Designing a minibinder against an ArsC family regulator

The target is an ArsC family transcriptional regulator from Methanomicrobiales, possibly a single domain of it. The site is mostly loop, with a short stretch of helix, and mixes charged and nonpolar side chains.

Target sequence: MKKILFVCTHNAGRSQIAEGYMNARYGNRFQAFSAGSEPVESINPYAVYTMAEIGIDIRDQRPKLIDDFDGIEMDLLITLCDSGTCPLFPWAKETIHQTFPDPSKITGTEEEIQAGVREIRDAITTWIDESFGKA

Starting binder, a helical protein of 71 residues: MSEEYIEELAKIFERFVERGLPRLAYKLAKFLAKMYKKGSMSGEEVVRVARLSLAYKEKRLEKEEAKKAAQ

The two are predicted to dock like this:
């Protein structure tokens, strides 16, 4: 089983979505984790909500500092943050850089925030399917 | 691996030890040696990863020291 570490800056939205989706849909092939360089105290509730819309419960996932993974070898590191803001993690055999918008920057009505985060969730899950789904 | 890369690695890992991270340095040395032996990393890549890893840890330590000084 291949180990994957997803990273973003805060480990509240993008990397939590990616962790949850990878484990739920590809858990027979991959074990996914997530972390951040500047983790916040709690998972983004819109990430929880929009993942629940596709049947994936991530309520027990929480932000973690990337240093918590020191010395743990990963088959793959996937950085989701903006160029130049991602943490360094040297313990990976391979690294992929794939930037997605930061869901915490979406403003507006409750419905507008939900819609925007849903779009980011869809972008991440589609990318995962295209990158790791069967040919 | 060239003597220049080996000498640089030794200095980097000495610095890890000086900064209080000897166990992490040991684990990193083992991992990088494995990657080099398998042909997954060149000597240049091994040195680059080690150098960047030290720089990151020193930056984290500086932030922690600054945070304590501000309390």
């Amino acid at each position: 089983m291949k180990k994957i570490l997803f990273v973003c800056t805060h480990n509240a939205g993008r990397s939590q979505i990616a962790e949850g989706y990878m484990n739920a849909r590809y858990g027979n092939r991959f074990q996914a984790f997530s972390a951040g360089s500047e983790p916040v105290e709690s998972i983004n509730p819109y990430a929880v909500y929009t993942m629940a819309e596709i049947g994936i419960d991530i309520r027990d996932q929480r932000p973690k500092l990337i240093d918590d993974f020191d010395g743990i070898e990963m088959d793959l590191l996937i950085t989701l943050c903006d160029s130049g803001t991602c943490p360094l993690f040297p313990w990976a055999k391979e690294t992929i850089h794939q930037t997605f918008p930061d869901p915490s920057k979406i403003t507006g009505t409750e419905e507008e925030i939900q819609a925007g985060v849903r779009e980011i969730r869809d972008a991440i899950t589609t990318w995962i399917d295209e990158s790791f789904g069967k040919a | 691996m060239s003597e220049e890369y080996i000498e640089e690695l030794a200095k980097i890992f000495e610095r890890f030890v000086e900064r209080g991270l000897p166990r992490l340095a040991y684990k990193l040395a083992k991992f990088l040696a494995k990657m080099y032996k398998k042909g997954s990393m060149s000597g240049e890549e091994v040195v680059r990863v080690a150098r960047l890893s030290l720089a990151y840890k020193e930056k984290r330590l500086e932030k922690e020291e600054a945070k304590k000084a501000a309390q």

Nothing here was measured: every structure and outcome is computed. Each variant is made from the working design, the best so far, and compared with it. Replaced residues always belong to the binder, and the residues they touch to the target.

1. M35, on the binder's second helix, packs against target K93. What does M35R do? Prediction: binding is essentially unchanged. Arginine keeps that packing and adds hydrogen bonds to the backbone of A92 and K93, whose benefit may be offset by placing a positive charge beside a lysine. M35 stays.

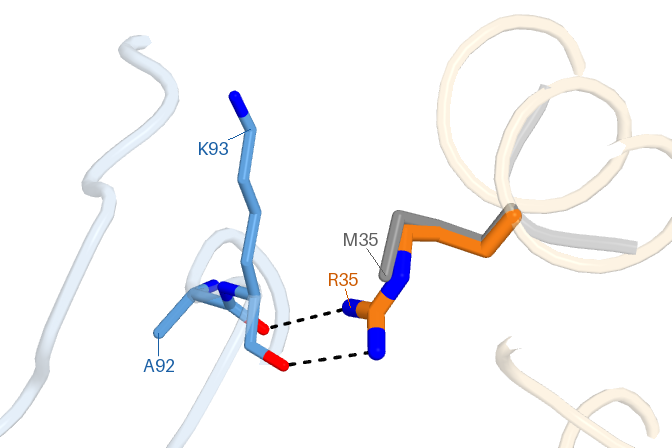
M35R beside target A92 and K93, with the old side chain gray, the new one orange and target residues blue. In every panel, a dashed line is a polar contact in that particular model; the description keeps to bonds found in a majority of the models.

2. V49, on the third helix, rests on target P90. How does V49A fare? Prediction: it underperforms badly in silico, with no reliable bound structure. Alanine is probably too short to cover the proline ring, and valine is retained.

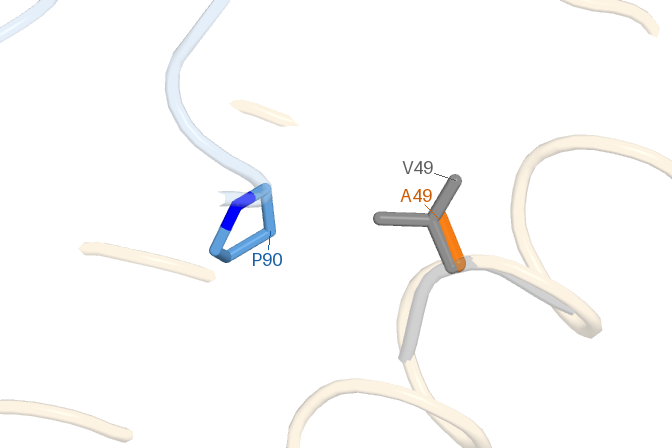
V49A, overlaid on the earlier pose, with target P90.

3. A10, on the first helix, has no lasting target contact; second-helix F31 lies against E73 and W91, and third-helix L52 against L88. What comes of A10G+F31Y+L52E? Prediction: the variant roughly ties and is not adopted. Y31 keeps the ring's packing and hydrogen-bonds to the backbone of P90 and A92, but E52 only grazes L88, and binder M35 loses K93. Gains and losses may cancel.

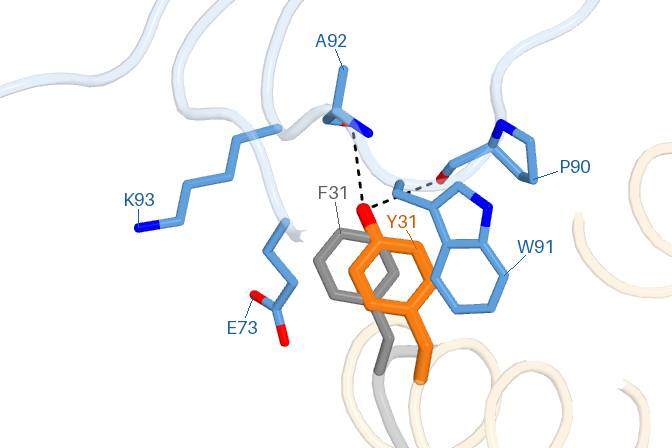
F31Y with target E73, P90, W91, A92 and K93.

4. L28, on the second helix, sits against both P90 and W91. What is the effect of L28M? Prediction: binding is greatly reduced, and the model cannot place the binder with confidence. Methionine is also nonpolar, so leucine's branched shape likely matters against these rings. L28 remains.

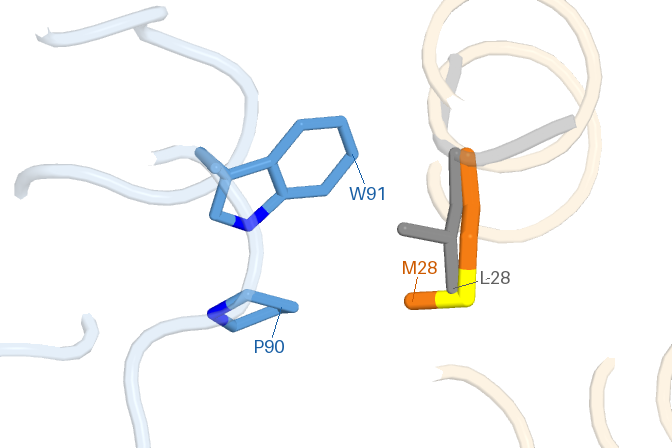
L28M, overlaid on the earlier pose, with target P90 and W91.

5. L28 and F31 share target W91, while third-helix R60 brushes S37, E38, L65 and D67. How does L28Y+F31Y+R60Y compare? Prediction: it falls far behind in silico, lacks a dependable pose and is dropped. Since Y31 was tolerated earlier and position 28 is sensitive, crowding by Y28 is plausible, though R60Y could contribute.

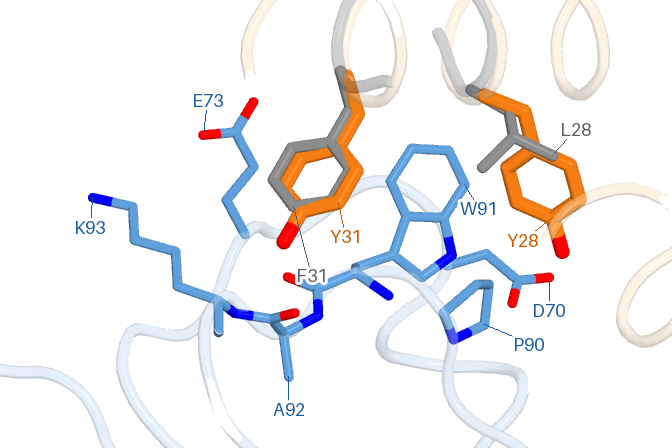
F31Y and L28Y, overlaid on the earlier pose, with target D70, E73 and P90 to K93.

6. K27, on the second helix, lies against W91. What happens with K27A? Prediction: binding is reduced and the pose becomes uncertain. Lysine's long carbon chain can cover part of a tryptophan ring, which alanine probably cannot reach. The working design stands.

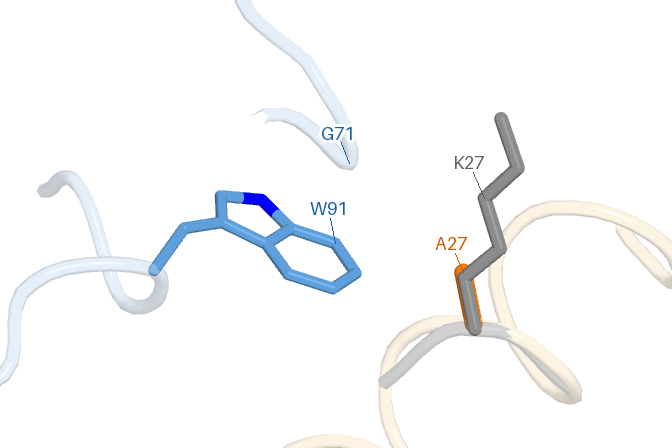
K27A, overlaid on the earlier pose, with target G71 and W91.

7. K27 touches W91, M35 touches K93, and R60 skims the area around D67. Where does K27F+M35Q+R60E land? Prediction: far below the working design, without a trustworthy pose, so it is discarded. Phenylalanine may fit poorly, or glutamate may be repelled by target E38 and D67; the effects cannot be separated.

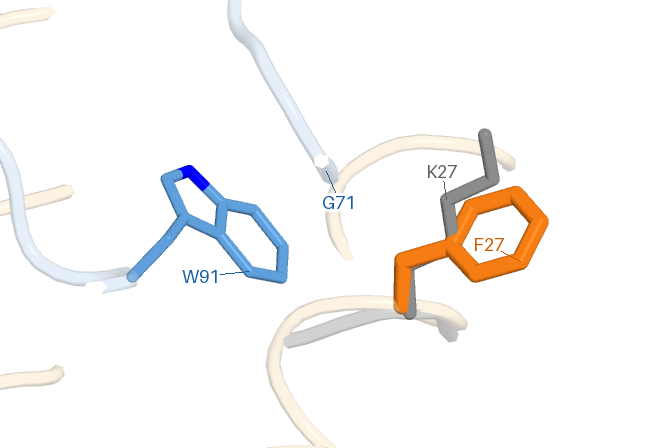
K27F, overlaid on the earlier pose, with target G71 and W91.

8. L52 makes a leucine-to-leucine contact with target L88. What does L52Y bring? Prediction: a large reduction in binding, with no settled placement. Glutamate was tolerated here in variant 3, so the bulky ring seems a likelier problem than the loss of leucine. L52 is kept.

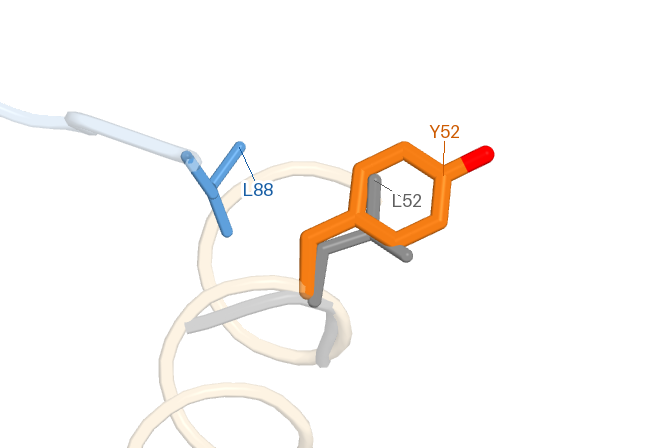
L52Y, overlaid on the earlier pose, with target L88.

9. K27 still packs against W91. What about K27L? Prediction: binding is about the same, and the replacement is not taken up. Leucine only skims G71 and W91, while binder F31 gains contact with P90, perhaps in compensation. The positive charge appears dispensable in this setting.

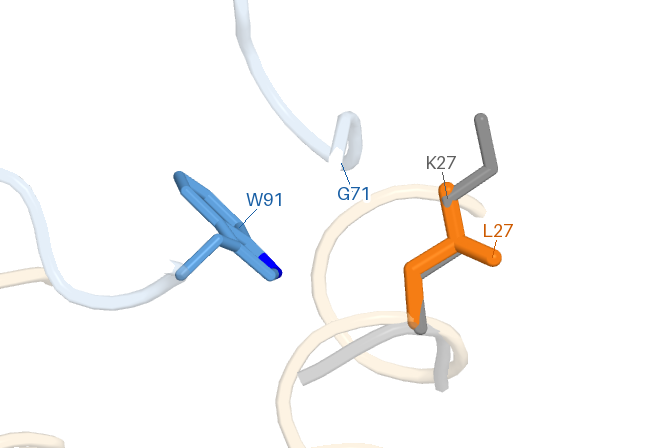
K27L with target G71 and W91.

10. K27 meets W91, V49 meets P90, and third-helix S53 just reaches L88 and P90. What follows from K27L+V49T+S53Y? Prediction: the variant outperforms by a wide margin in silico and becomes the working design. Y53 packs against L88, P90 and W91 and hydrogen-bonds to D70. T49, shaped like valine, stays on P90; L27 again makes little contact, and binder F31 gains P90. Tyrosine filling an underused space is the likeliest explanation, although it is not tested apart from V49T.

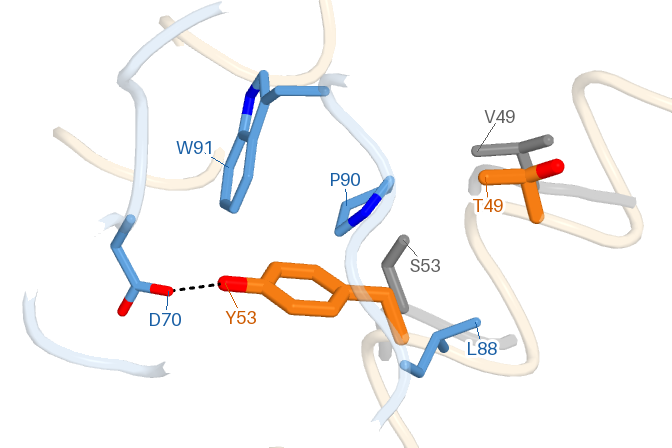
S53Y and V49T with target D70, L88, P90 and W91.

11. In this working design, L28 covers P90 and W91, L52 only grazes L88, and R60 packs on L65. How does L28I+L52V+R60K perform? Prediction: binding is reduced, and the variant is set aside. I28 keeps both partners, V52 packs on L88, K60 forms a salt bridge with D67 in place of the L65 contact, and binder Y53 gains a hydrogen bond to W91. These contacts do not readily explain the decline.

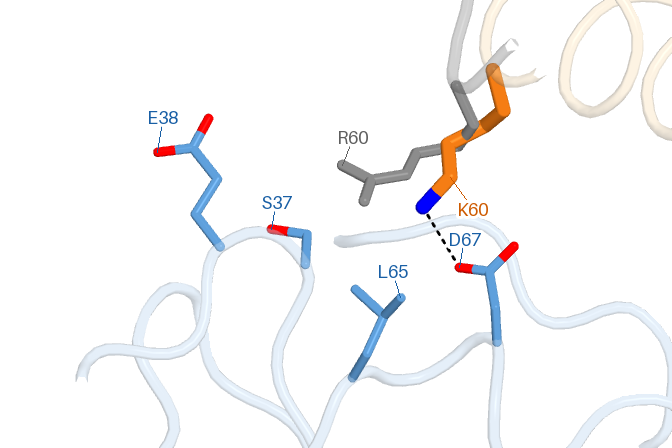
R60K with target S37, E38, L65 and D67.

12. K63, on the third helix, forms a salt bridge with target E38. What does K63Q do? Prediction: binding is effectively unchanged, although glutamine holds no steady contact. A salt bridge at the rim, competing with water, is probably worth little. K63 stays.

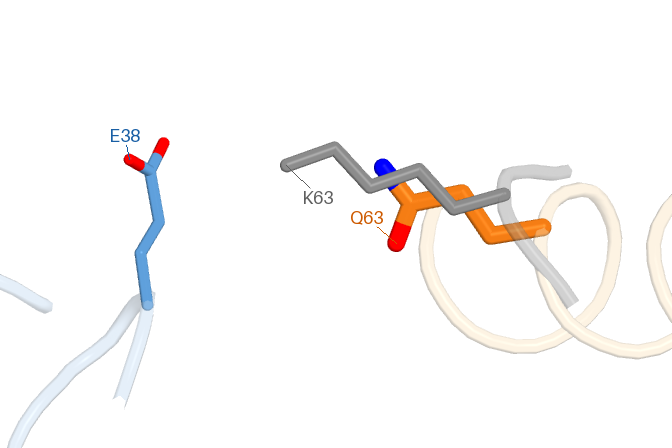
K63Q with target E38.

13. L28 and Y53 both contact P90 and W91, with Y53 also reaching D70 and L88; third-helix Y56 packs on and hydrogen-bonds to D67. What is the result of L28I+Y53S+Y56G? Prediction: it underperforms severely in silico, yields no credible pose and is dropped. Removing both rings likely strips much of the interface, and glycine may loosen the helix, but no single replacement can be blamed.

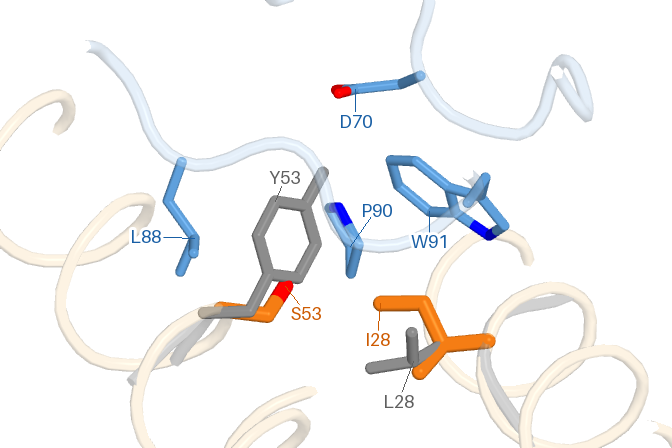
Y53S and L28I, overlaid on the earlier pose, with target D70, L88, P90 and W91.

14. R60 leans on L65, near D67. How does R60F fare? Prediction: binding is reduced, so arginine remains. Phenylalanine packs against both L65 and D67, but a nonpolar ring presumably suits this acidic neighborhood less than a positive side chain does.

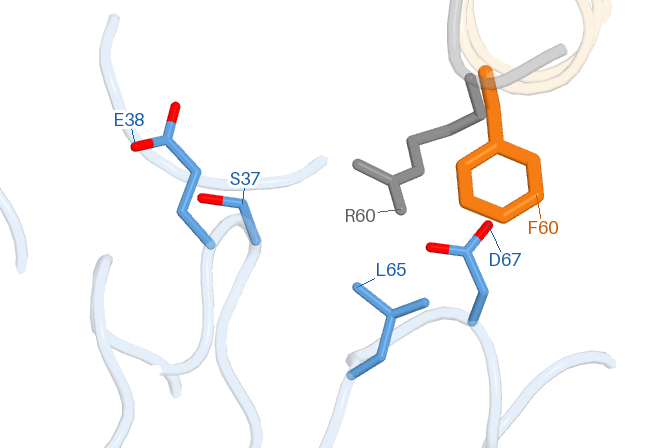
R60F with target S37, E38, L65 and D67.

15. L27 skims G71 and W91, Y53 spans D70, L88, P90 and W91, and Y56 engages D67. What happens with L27K+Y53H+Y56R? Prediction: binding is sharply reduced, and none is carried forward. K27 packs on G71 and R56 forms a salt bridge with D67, while H53 keeps P90 and W91 but loses L88 and the hydrogen bond to D70. Giving up one or both tyrosines is the probable cost.

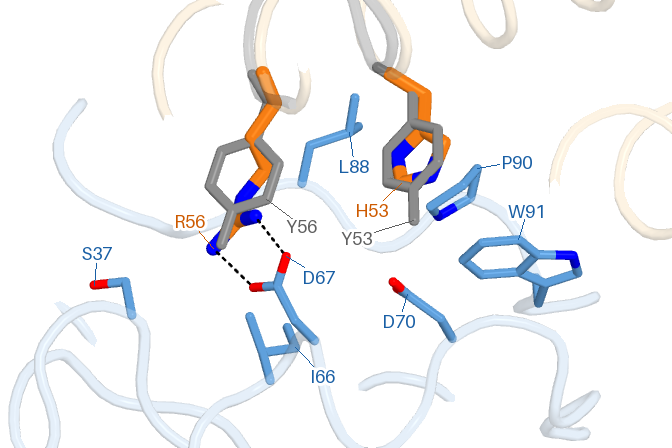
Y53H and Y56R with target S37, I66, D67, D70, L88, P90 and W91.

16. L27 has only glancing contact with G71 and W91. What does L27K do alone? Prediction: binding is improved, making this the working design. Lysine packs on W91 and binder Y53 gains a hydrogen bond to that residue, though binder F31 loses P90. The two residues tied at position 27 in variant 9, so lysine's advantage seems to depend on its neighbors, perhaps Y53.

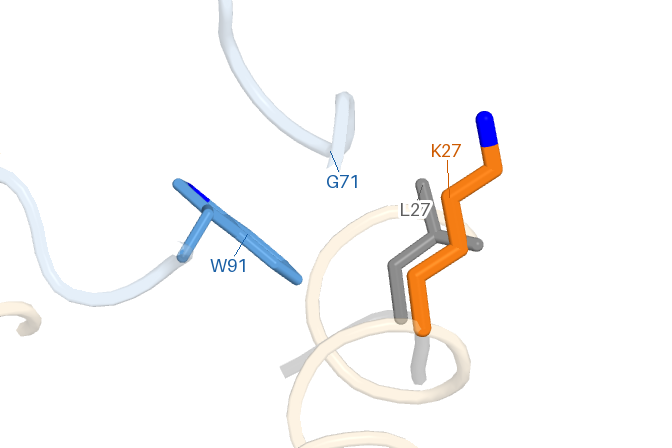
L27K with target G71 and W91.

17. On the second helix, L24 packs on D70 and W91, and K34 forms a salt bridge with E73; Y53 hydrogen-bonds to D70 and W91 and packs on L88, P90 and W91. How does L24V+K34E+Y53E compare? Prediction: it underperforms heavily in silico and is not kept. V24 retains only W91, and E53 packs only on P90. Binder K27 loses W91, while F31 regains P90. With E34 near target E73 and E53 near D70, charge repulsion probably compounds the lost packing.

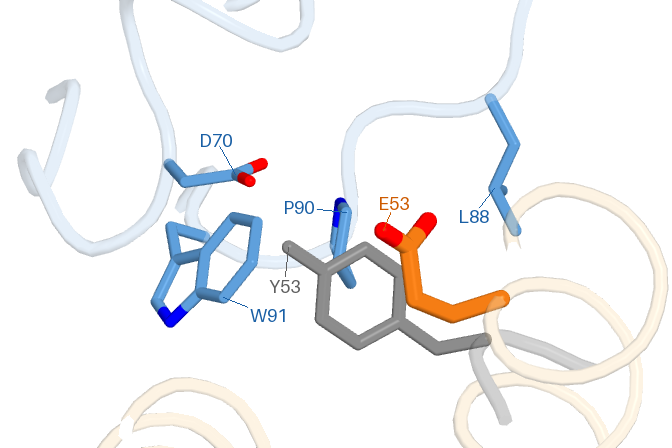
Y53E with target D70, L88, P90 and W91.

The best design overall is variant 16, which differs from the start by V49T+S53Y. Its predicted binding is greatly improved over the start, and its interface is modelled with confidence.

Final sequence: MSEEYIEELAKIFERFVERGLPRLAYKLAKFLAKMYKKGSMSGEEVVRTARLYLAYKEKRLEKEEAKKAAQ

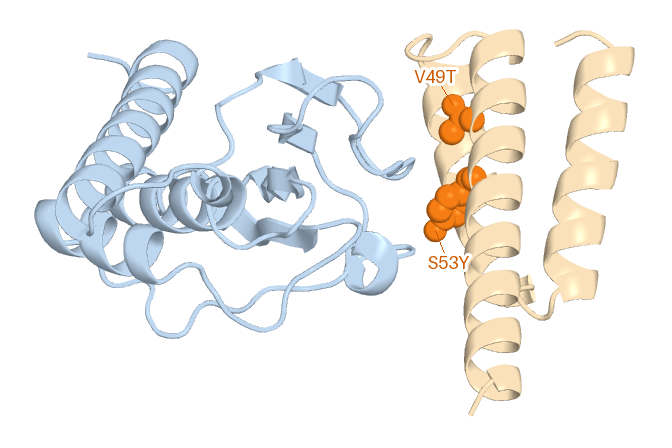
The final complex, with the target pale blue, the binder pale orange and side chains that differ from the start as orange spheres.

The predictions favor a binder that closely surrounds target P90 and W91. On the second helix, that means leucine at 28 and lysine at 27, supported by L24 and an aromatic ring at 31. On the third, it means valine or threonine at 49 and tyrosine at 53, which pairs packing with hydrogen bonds to target D70 and W91. Around this center, binder K34 meets target E73, K57 meets D67 and D70, and Y56 and R60 meet D67, though only R60 among them was varied alone. Binder positions 35 and 63 each tolerate a replacement.

The predictions disfavor alanine at 27 or 49, methionine at 28, and aromatic rings at 52 or 60. More tentatively, since the evidence comes from combined replacements, they argue against giving up the tyrosines at 53 and 56 or placing acidic side chains opposite the target's acidic residues.